# Side-chain edits in a nanobody designed against V-type ATP synthase subunit F

The target is V-type ATP synthase subunit F from Candidatus Desantisbacteria.

Target sequence: MNKVAVIGVESSVLVFKFLNVDVFPVKDARGCVEVLRKIIGKYSIIFIDELFIDEASSLISESDRDIAMTIIPLPLQGRSSGNAVKRIKDFIRKAMGISVS

Starting nanobody, numbered sequentially along the chain: EVQLVESGGGLVQPGGSLRLSCTASGMPIFIIRMGWYRQAPGNQRELAATINRRGSTNYADSVKGRFTISRDKNTVYLQMNSLKPEDTAVYYCHLKAFGRSYRLGDYWGQGTQVTVSS

Co-folded model of the target and the binder:
């Protein structure tokens, strides 16, 4: 079963609860890394707010094991939630083809 | 596939300046960090300078105040001033990025020779 998660600042990620994804609101980059450490390997796709990706990159590199998992940085700040929703739907469609492999 | 093209190396006298440039092509999806590493003969490759997406820079102590890293989209620059013989090395462009497969990877240029001799 393909599971999808989104990690980001609460105000930016609550709209994604209307999609079939697990939402992980965090306050800062440290919170993002802590959540990622707990959920890495449990999801087929993890979307991470671009705001936190620099700090998360070491953990992402360390978890490069032979598991089918895709981590996708997204610009979750300040834009129309409709555009962000469309982009996540498009990424899930593409990544589901990739995650099977 | 991500490709890095370096330019700007060469021979210069002590106290001189060189400007290295490196352009990433091959459609990286998301660049986290760009930088320059260097390797003198007989030594391990070492960090010279990095710049992240927010413009935050990091320098080796041996080059602070003399080298300045900057970026413009997919191109990273290293301005090298007050060059010393100990700066002689092959300089490698480095990119940490998500590529087309959504995997975080490290990408390296072929290297450009910088020689500082009197």
């Amino acid at each position: 079963m393909n599971k999808v998660a989104v990690i980001g600042v609460e105000s930016s990620v609550l709209v994604f609860k209307f999609l079939n994804v697990d939402v992980f609101p965090v306050k800062d980059a440290r919170g993002c890394v802590e959540v990622l450490r707990k959920i890495i390997g449990k999801y087929s796709i993890i979307f991470i707010d671009e705001l936190f990706i620099d700090e998360a990159s070491s953990l992402i590199s360390e978890s490069d094991r032979d598991i089918a998992m895709t981590i996708i940085p997204l610009p979750l700040q300040g834009r129309s939630s409709g555009n962000a929703v469309k982009r996540i739907k498009d990424f899930i469609r593409k990544a589901m083809g990739i995650s099977v492999s | 596939e991500v490709q890095l093209v370096e330019s700007g190396g060469g021979l210069v006298q002590p106290g001189g300046s060189l400007r290295l440039s490196c352009t990433a092509s091959g459609m990286p999806i998301f660049i986290i960090r760009m930088g320059w590493y260097r390797q003198a003969p007989g030594n391990q490759r070492e960090l010279a300078a990095t710049i992240n997406r927010r413009g935050s820079t990091n320098y080796a102590d041996s080059v602070k105040g003399r080298f300045t890293i900057s970026r413009d989209k997919n191109t990273v620059y290293l301005q090298m001033n007050s060059l010393k013989p100990e700066d002689t090395a092959v300089y490698y462009c480095h990119l940490k990025a998500f590529g087309r497969s959504y995997r975080l990877g490290d990408y390296w240029g072929q290297g450009t020779q910088v020689t500082v001799s009197s």

All structures and effects on binding are a prediction model's estimates, not measurements.

## 1. Binder positions 52 and 103

For lysine in place of both Asn52 (CDR2) and Arg103 (CDR3), the model expects binding to hold, and the starting design remains the incumbent. Position 52 stops packing against the target's Asp54, while position 103 loses its salt bridge to the target's Asp64. Neither contact appears essential in this background.

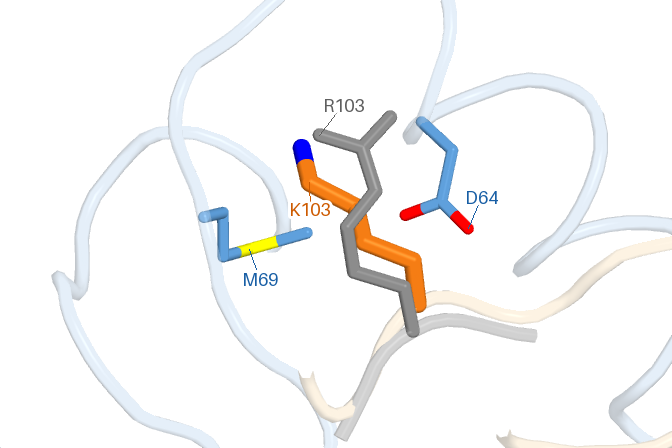
Lysine in place of Arg103 near the target's Asp64 and Met69, with the old side chain gray, the new one orange and target residues blue. In every panel, a dashed line is a polar contact in that particular model; only those that persist from model to model count as bonds in the text.

## 2. Binder positions 30 and 102

With methionine in place of Phe30 (CDR1) and aspartate in place of Tyr102 (CDR3), predicted affinity falls below the incumbent's. Phe30 lies against the target's Glu50, Ile53 and Pro73, and Tyr102 against its Thr70 and Ile72. The candidate cannot be placed confidently, perhaps because two rings disappear and a charge meets largely nonpolar surface.

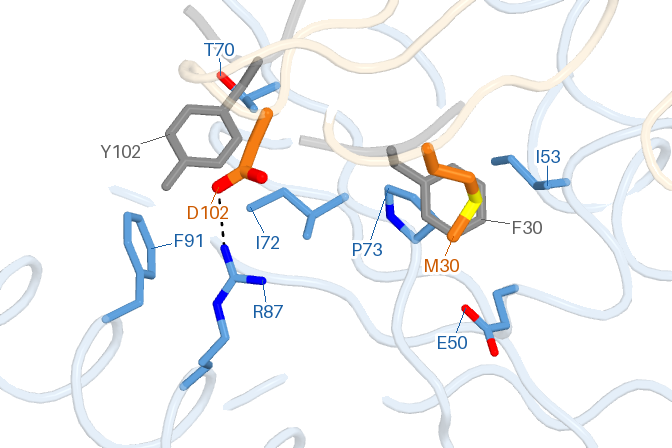
Methionine at 30 and aspartate at 102, with the target's Ile53, Thr70, Ile72 and Pro73.

## 3. Binder positions 32 and 53

The binder takes valine in place of Ile32 (CDR1) and serine in place of Arg53 (CDR2). Predicted binding improves, making this the incumbent. Val32 packs on the target's Ile53 as well as Asp54. Position 53 gives up a salt bridge to the target's Glu50, but the binder's Arg33 gains one to Asp54 and hydrogen-bonds to the target's Ser57. The smaller side chains may let the loops settle closer.

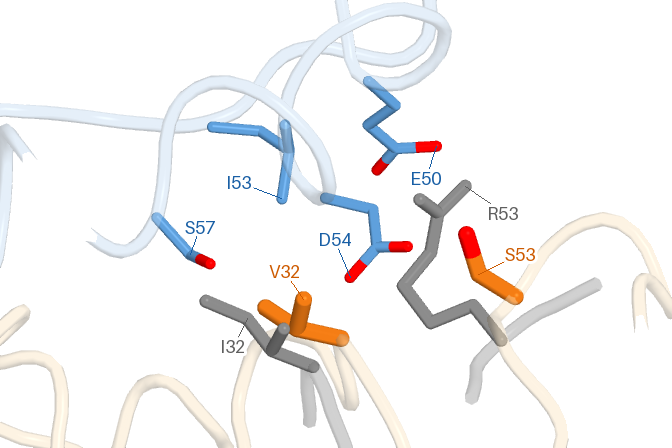
Valine at 32 and serine at 53, with the target's Glu50, Ile53, Asp54 and Ser57.

## 4. Binder positions 52 and 104

For arginine in place of Asn52 and glutamate in place of Leu104 (CDR3), the model expects binding to fall steeply. In the incumbent, Asn52 hydrogen-bonds to the target's Asp54, and Leu104 rests on its Ser57 and Ile60. No reliable arrangement emerges; a carboxylate beside isoleucine is a plausible liability, though arginine may contribute.

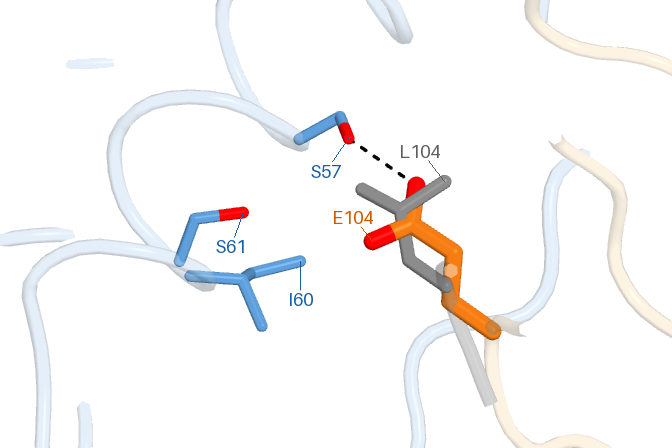
Glutamate in place of Leu104, with the target's Ser57, Ile60 and Ser61.

## 5. Binder positions 32, 54, 102 and 104

With alanine in place of Val32, proline in place of Arg54 (CDR2), arginine in place of Tyr102 and isoleucine in place of Leu104, predicted affinity drops far below the incumbent's. Proline can reproduce neither Arg54's salt bridge to the target's Glu55 nor its hydrogen bond to the target's Leu51 backbone. Three packing residues also change and the binding mode becomes uncertain, so no single cause emerges.

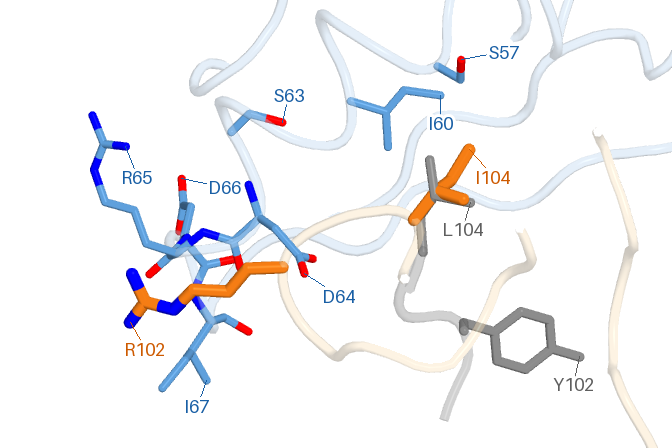
Arginine at 102 and isoleucine at 104, laid onto the incumbent's pose near the target's Ser57, Ile60 and Asp64.

## 6. Binder positions 28 and 99

The binder takes isoleucine in place of Pro28 (CDR1) and asparagine in place of Gly99 (CDR3). Predicted binding strengthens, and both edits enter the incumbent. Neither position touches the target steadily, before or after, although the binder's Arg54 now packs on the target's Leu51. Replacing proline and glycine could alter loop shape, but the contacts explain little.

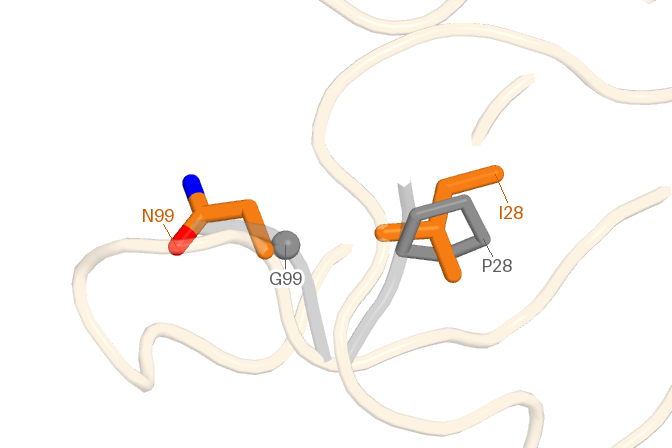
Isoleucine at 28 and asparagine at 99, with no target residue close enough to draw.

## 7. Binder positions 30 and 102

For tyrosine in place of Phe30 and leucine in place of Tyr102, the model expects much weaker binding. Tyr30 keeps phenylalanine's partners, whereas Leu102 retains the target's Thr70 but loses its Ile72 and Phe91. This suggests that position 102 needs a broad ring, although the added hydroxyl at 30 could also be costly.

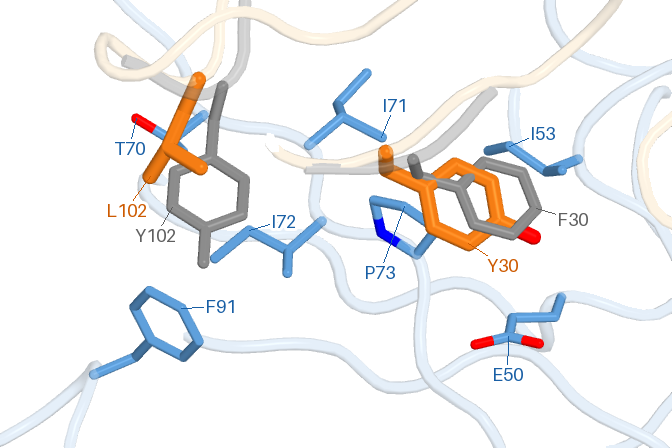
Tyrosine at 30 and leucine at 102, with the target's Ile53, Thr70, Ile72, Pro73 and Phe91.

## 8. Binder positions 52 and 98

With lysine in place of Asn52 and valine in place of Phe98 (CDR3), the candidate shows a large predicted loss of affinity. Its placement is uncertain. Valine is probably too short to cover the target's Ile53 and Pro73 as Phe98 does. Lys52 was tolerated in candidate 1, but here it removes a hydrogen bond to the target's Asp54, so either edit may matter.

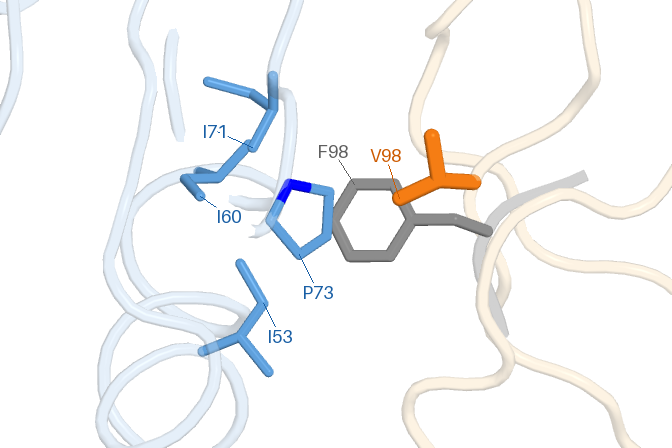
Valine in place of Phe98, with the target's Ile53, Ile60, Ile71 and Pro73.

## 9. Binder positions 33, 54, 103 and 104

The binder takes tyrosine in place of Arg33 (CDR1), asparagine in place of Arg54, histidine in place of Arg103 and tryptophan in place of Leu104. Predicted binding is severely impaired. The model finds no dependable pose, plausibly because the charges pairing with the target's Asp54 and Glu55 are gone. Tryptophan may also crowd the target's Ser57 and Ile60.

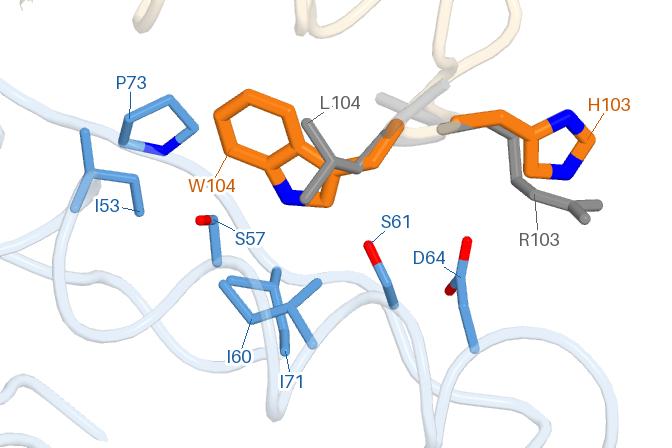
Histidine at 103 and tryptophan at 104, laid onto the incumbent's pose near the target's Ser57, Ile60 and Asp64.

## 10. Binder positions 29, 96, 102 and 105

For alanine in place of Ile29, leucine in place of Lys96, tryptophan in place of Tyr102 and tyrosine in place of Gly105, the model expects binding to rise. All four enter the incumbent. Trp102 keeps the target's Thr70 and Ile72 and exchanges its Phe91 for Pro73. Leu96 only grazes the target, positions 29 and 105 make no lasting contact, and the binder's Arg33 loses its bond to the target's Ser57. The indole may suit this nonpolar strand, but its contribution is not isolated.

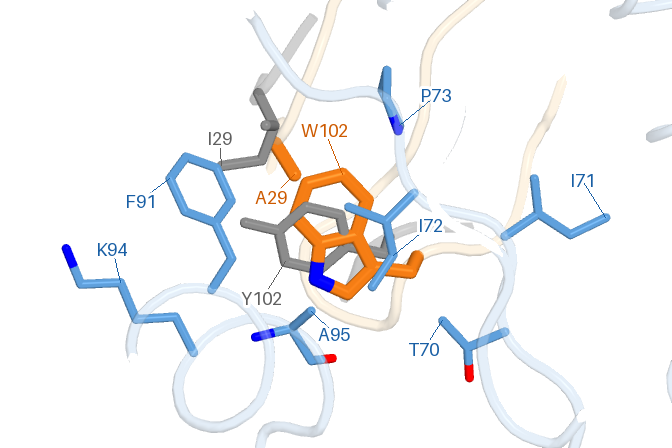
Alanine at 29 and tryptophan at 102, with the target's Thr70, Ile72, Pro73 and Phe91.

## 11. Binder positions 54 and 98

With valine in place of Arg54 and tryptophan in place of Phe98, predicted affinity falls far below the incumbent's. Val54 still packs on the target's Leu51 but forfeits both polar interactions. Trp98 misses the target's Ile60, while the binder's Trp102 and Leu104 lose the target's Thr70 and Ser57, respectively. The larger ring may be displacing CDR3.

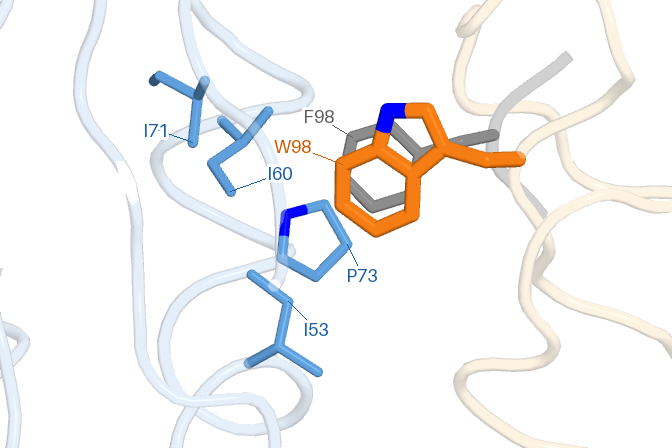
Tryptophan in place of Phe98, with the target's Ile53, Ile60, Ile71 and Pro73.

## 12. Binder positions 54 and 103

The binder takes phenylalanine in place of Arg54 and asparagine in place of Arg103. Predicted binding weakens greatly, and no convincing complex emerges. Since Arg103 only brushes the target's Arg65, Ile67 and Met69, the likelier cause is losing Arg54's bonds to the target's Leu51 and Glu55.

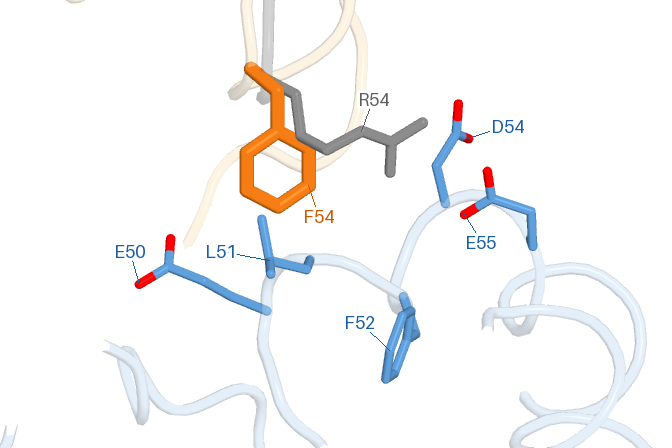
Phenylalanine in place of Arg54, laid onto the incumbent's pose near the target's Leu51 and Glu55.

## 13. Binder positions 53 and 103

For tyrosine in place of Ser53 and tryptophan in place of Arg103, the model expects a sharp fall in binding. Both original residues are marginal to the interface, Ser53 skimming the target's Glu50 and Ile53, so lost contacts hardly explain the unresolved pose. Added bulk or lost positive charge might.

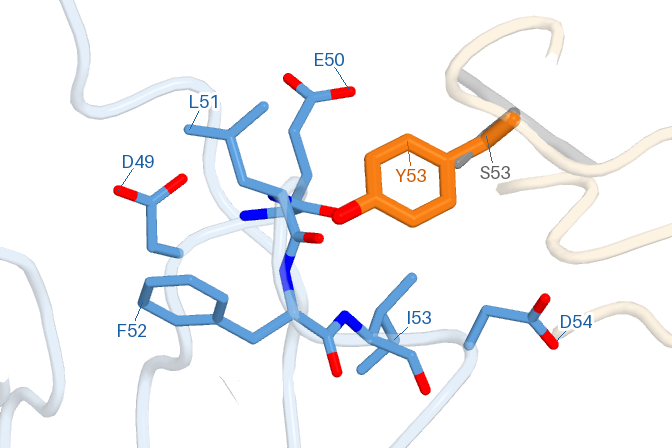
Tyrosine in place of Ser53, laid onto the incumbent's pose near the target's Glu50 and Ile53.

## 14. Binder positions 98, 102, 103 and 104

With valine in place of Phe98, phenylalanine in place of Trp102, leucine in place of Arg103 and isoleucine in place of Leu104, predicted affinity is much reduced. The docking is uncertain. Every replacement is hydrophobic, suggesting that CDR3 needs particular shapes to cover the target's Ile53, Ile60, Ile72 and Pro73.

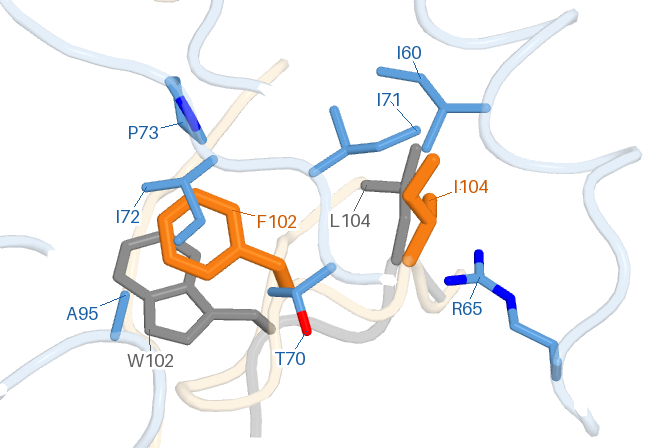
Phenylalanine at 102 and isoleucine at 104, laid onto the incumbent's pose near the target's Ile60, Ile72 and Pro73.

## 15. Binder positions 33, 52, 98 and 103

The binder takes serine in place of both Arg33 and Arg103, threonine in place of Asn52 and tyrosine in place of Phe98. Predicted binding suffers heavily. Both polar partners of the target's Asp54 are replaced, and position 98 brings a hydroxyl toward nonpolar surface. Without a trustworthy pose, these possible causes remain entangled.

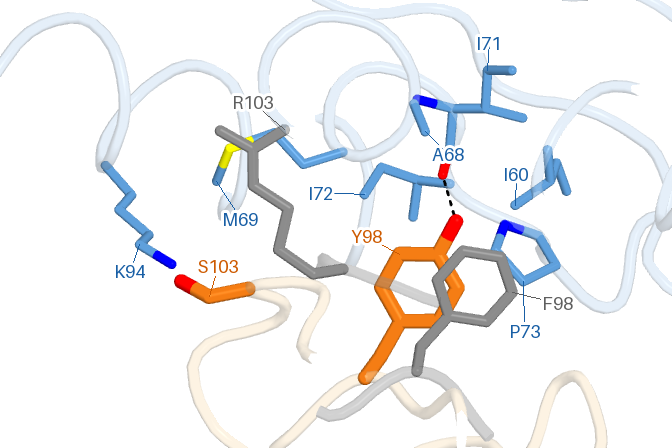
Tyrosine at 98 and serine at 103, with the target's Ile60, Met69, Ile71 and Pro73.

## 16. Binder positions 57 and 102

For leucine in place of Thr57 (CDR2) and tyrosine in place of Trp102, the model expects binding to hold, so the incumbent stays. Position 57 makes no stable contact either way. Tyr102 covers the target's Thr70, Ile72 and Pro73 and adds its Phe91. Either ring apparently serves, which cautions against crediting tryptophan alone for candidate 10.

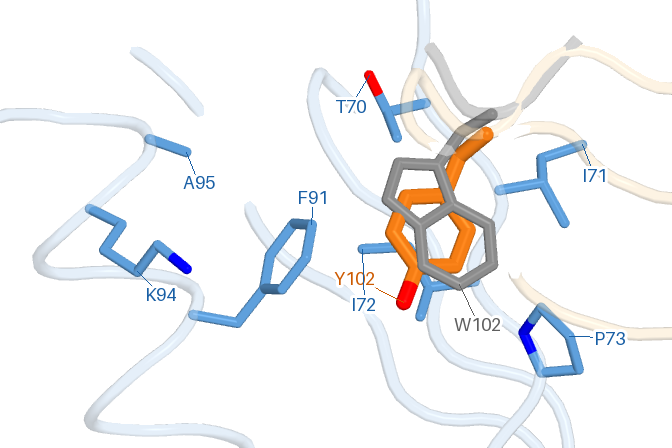
Tyrosine in place of Trp102, with the target's Thr70, Ile72, Pro73 and Phe91.

## What the predictions favor

The best design is candidate 10, which also carries the edits of candidates 3 and 6. It is predicted to bind far better than the start, with moderate confidence in its interface.

Final sequence: EVQLVESGGGLVQPGGSLRLSCTASGMIAFIVRMGWYRQAPGNQRELAATINSRGSTNYADSVKGRFTISRDKNTVYLQMNSLKPEDTAVYYCHLLAFNRSWRLYDYWGQGTQVTVSS

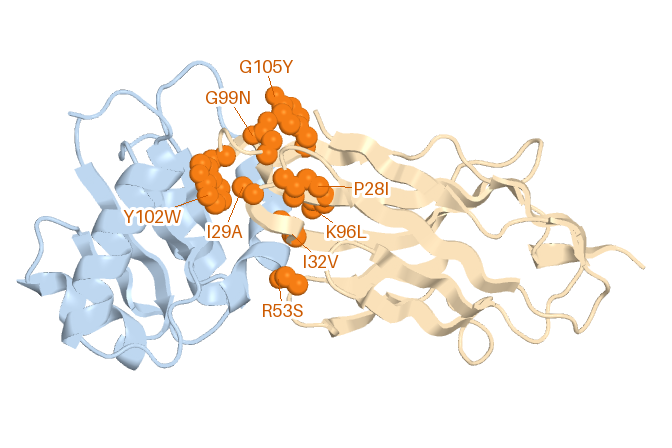
The final complex, with the target pale blue, the binder pale orange and side chains differing from the start as orange spheres.

The predictions favor nonpolar packing bordered by polar contacts. The binder's Phe30, Val32, Phe98 and Leu104 together cover the target's Ile53, Ile60 and Pro73, while tryptophan or tyrosine at 102 lies over its Thr70 and Ile72. Along the target's acidic helical stretch, Asp54 pairs with the binder's Arg33 and Asn52, and Glu55 and the Leu51 backbone with the binder's Arg54.

Because edits always came in groups, individual preferences remain inferences. The predictions argue against removing the binder's Arg33 or Arg54, replacing Phe30, Phe98 or Leu104, putting a charged or aliphatic residue at 102, and introducing a bulky ring at 53 or 103.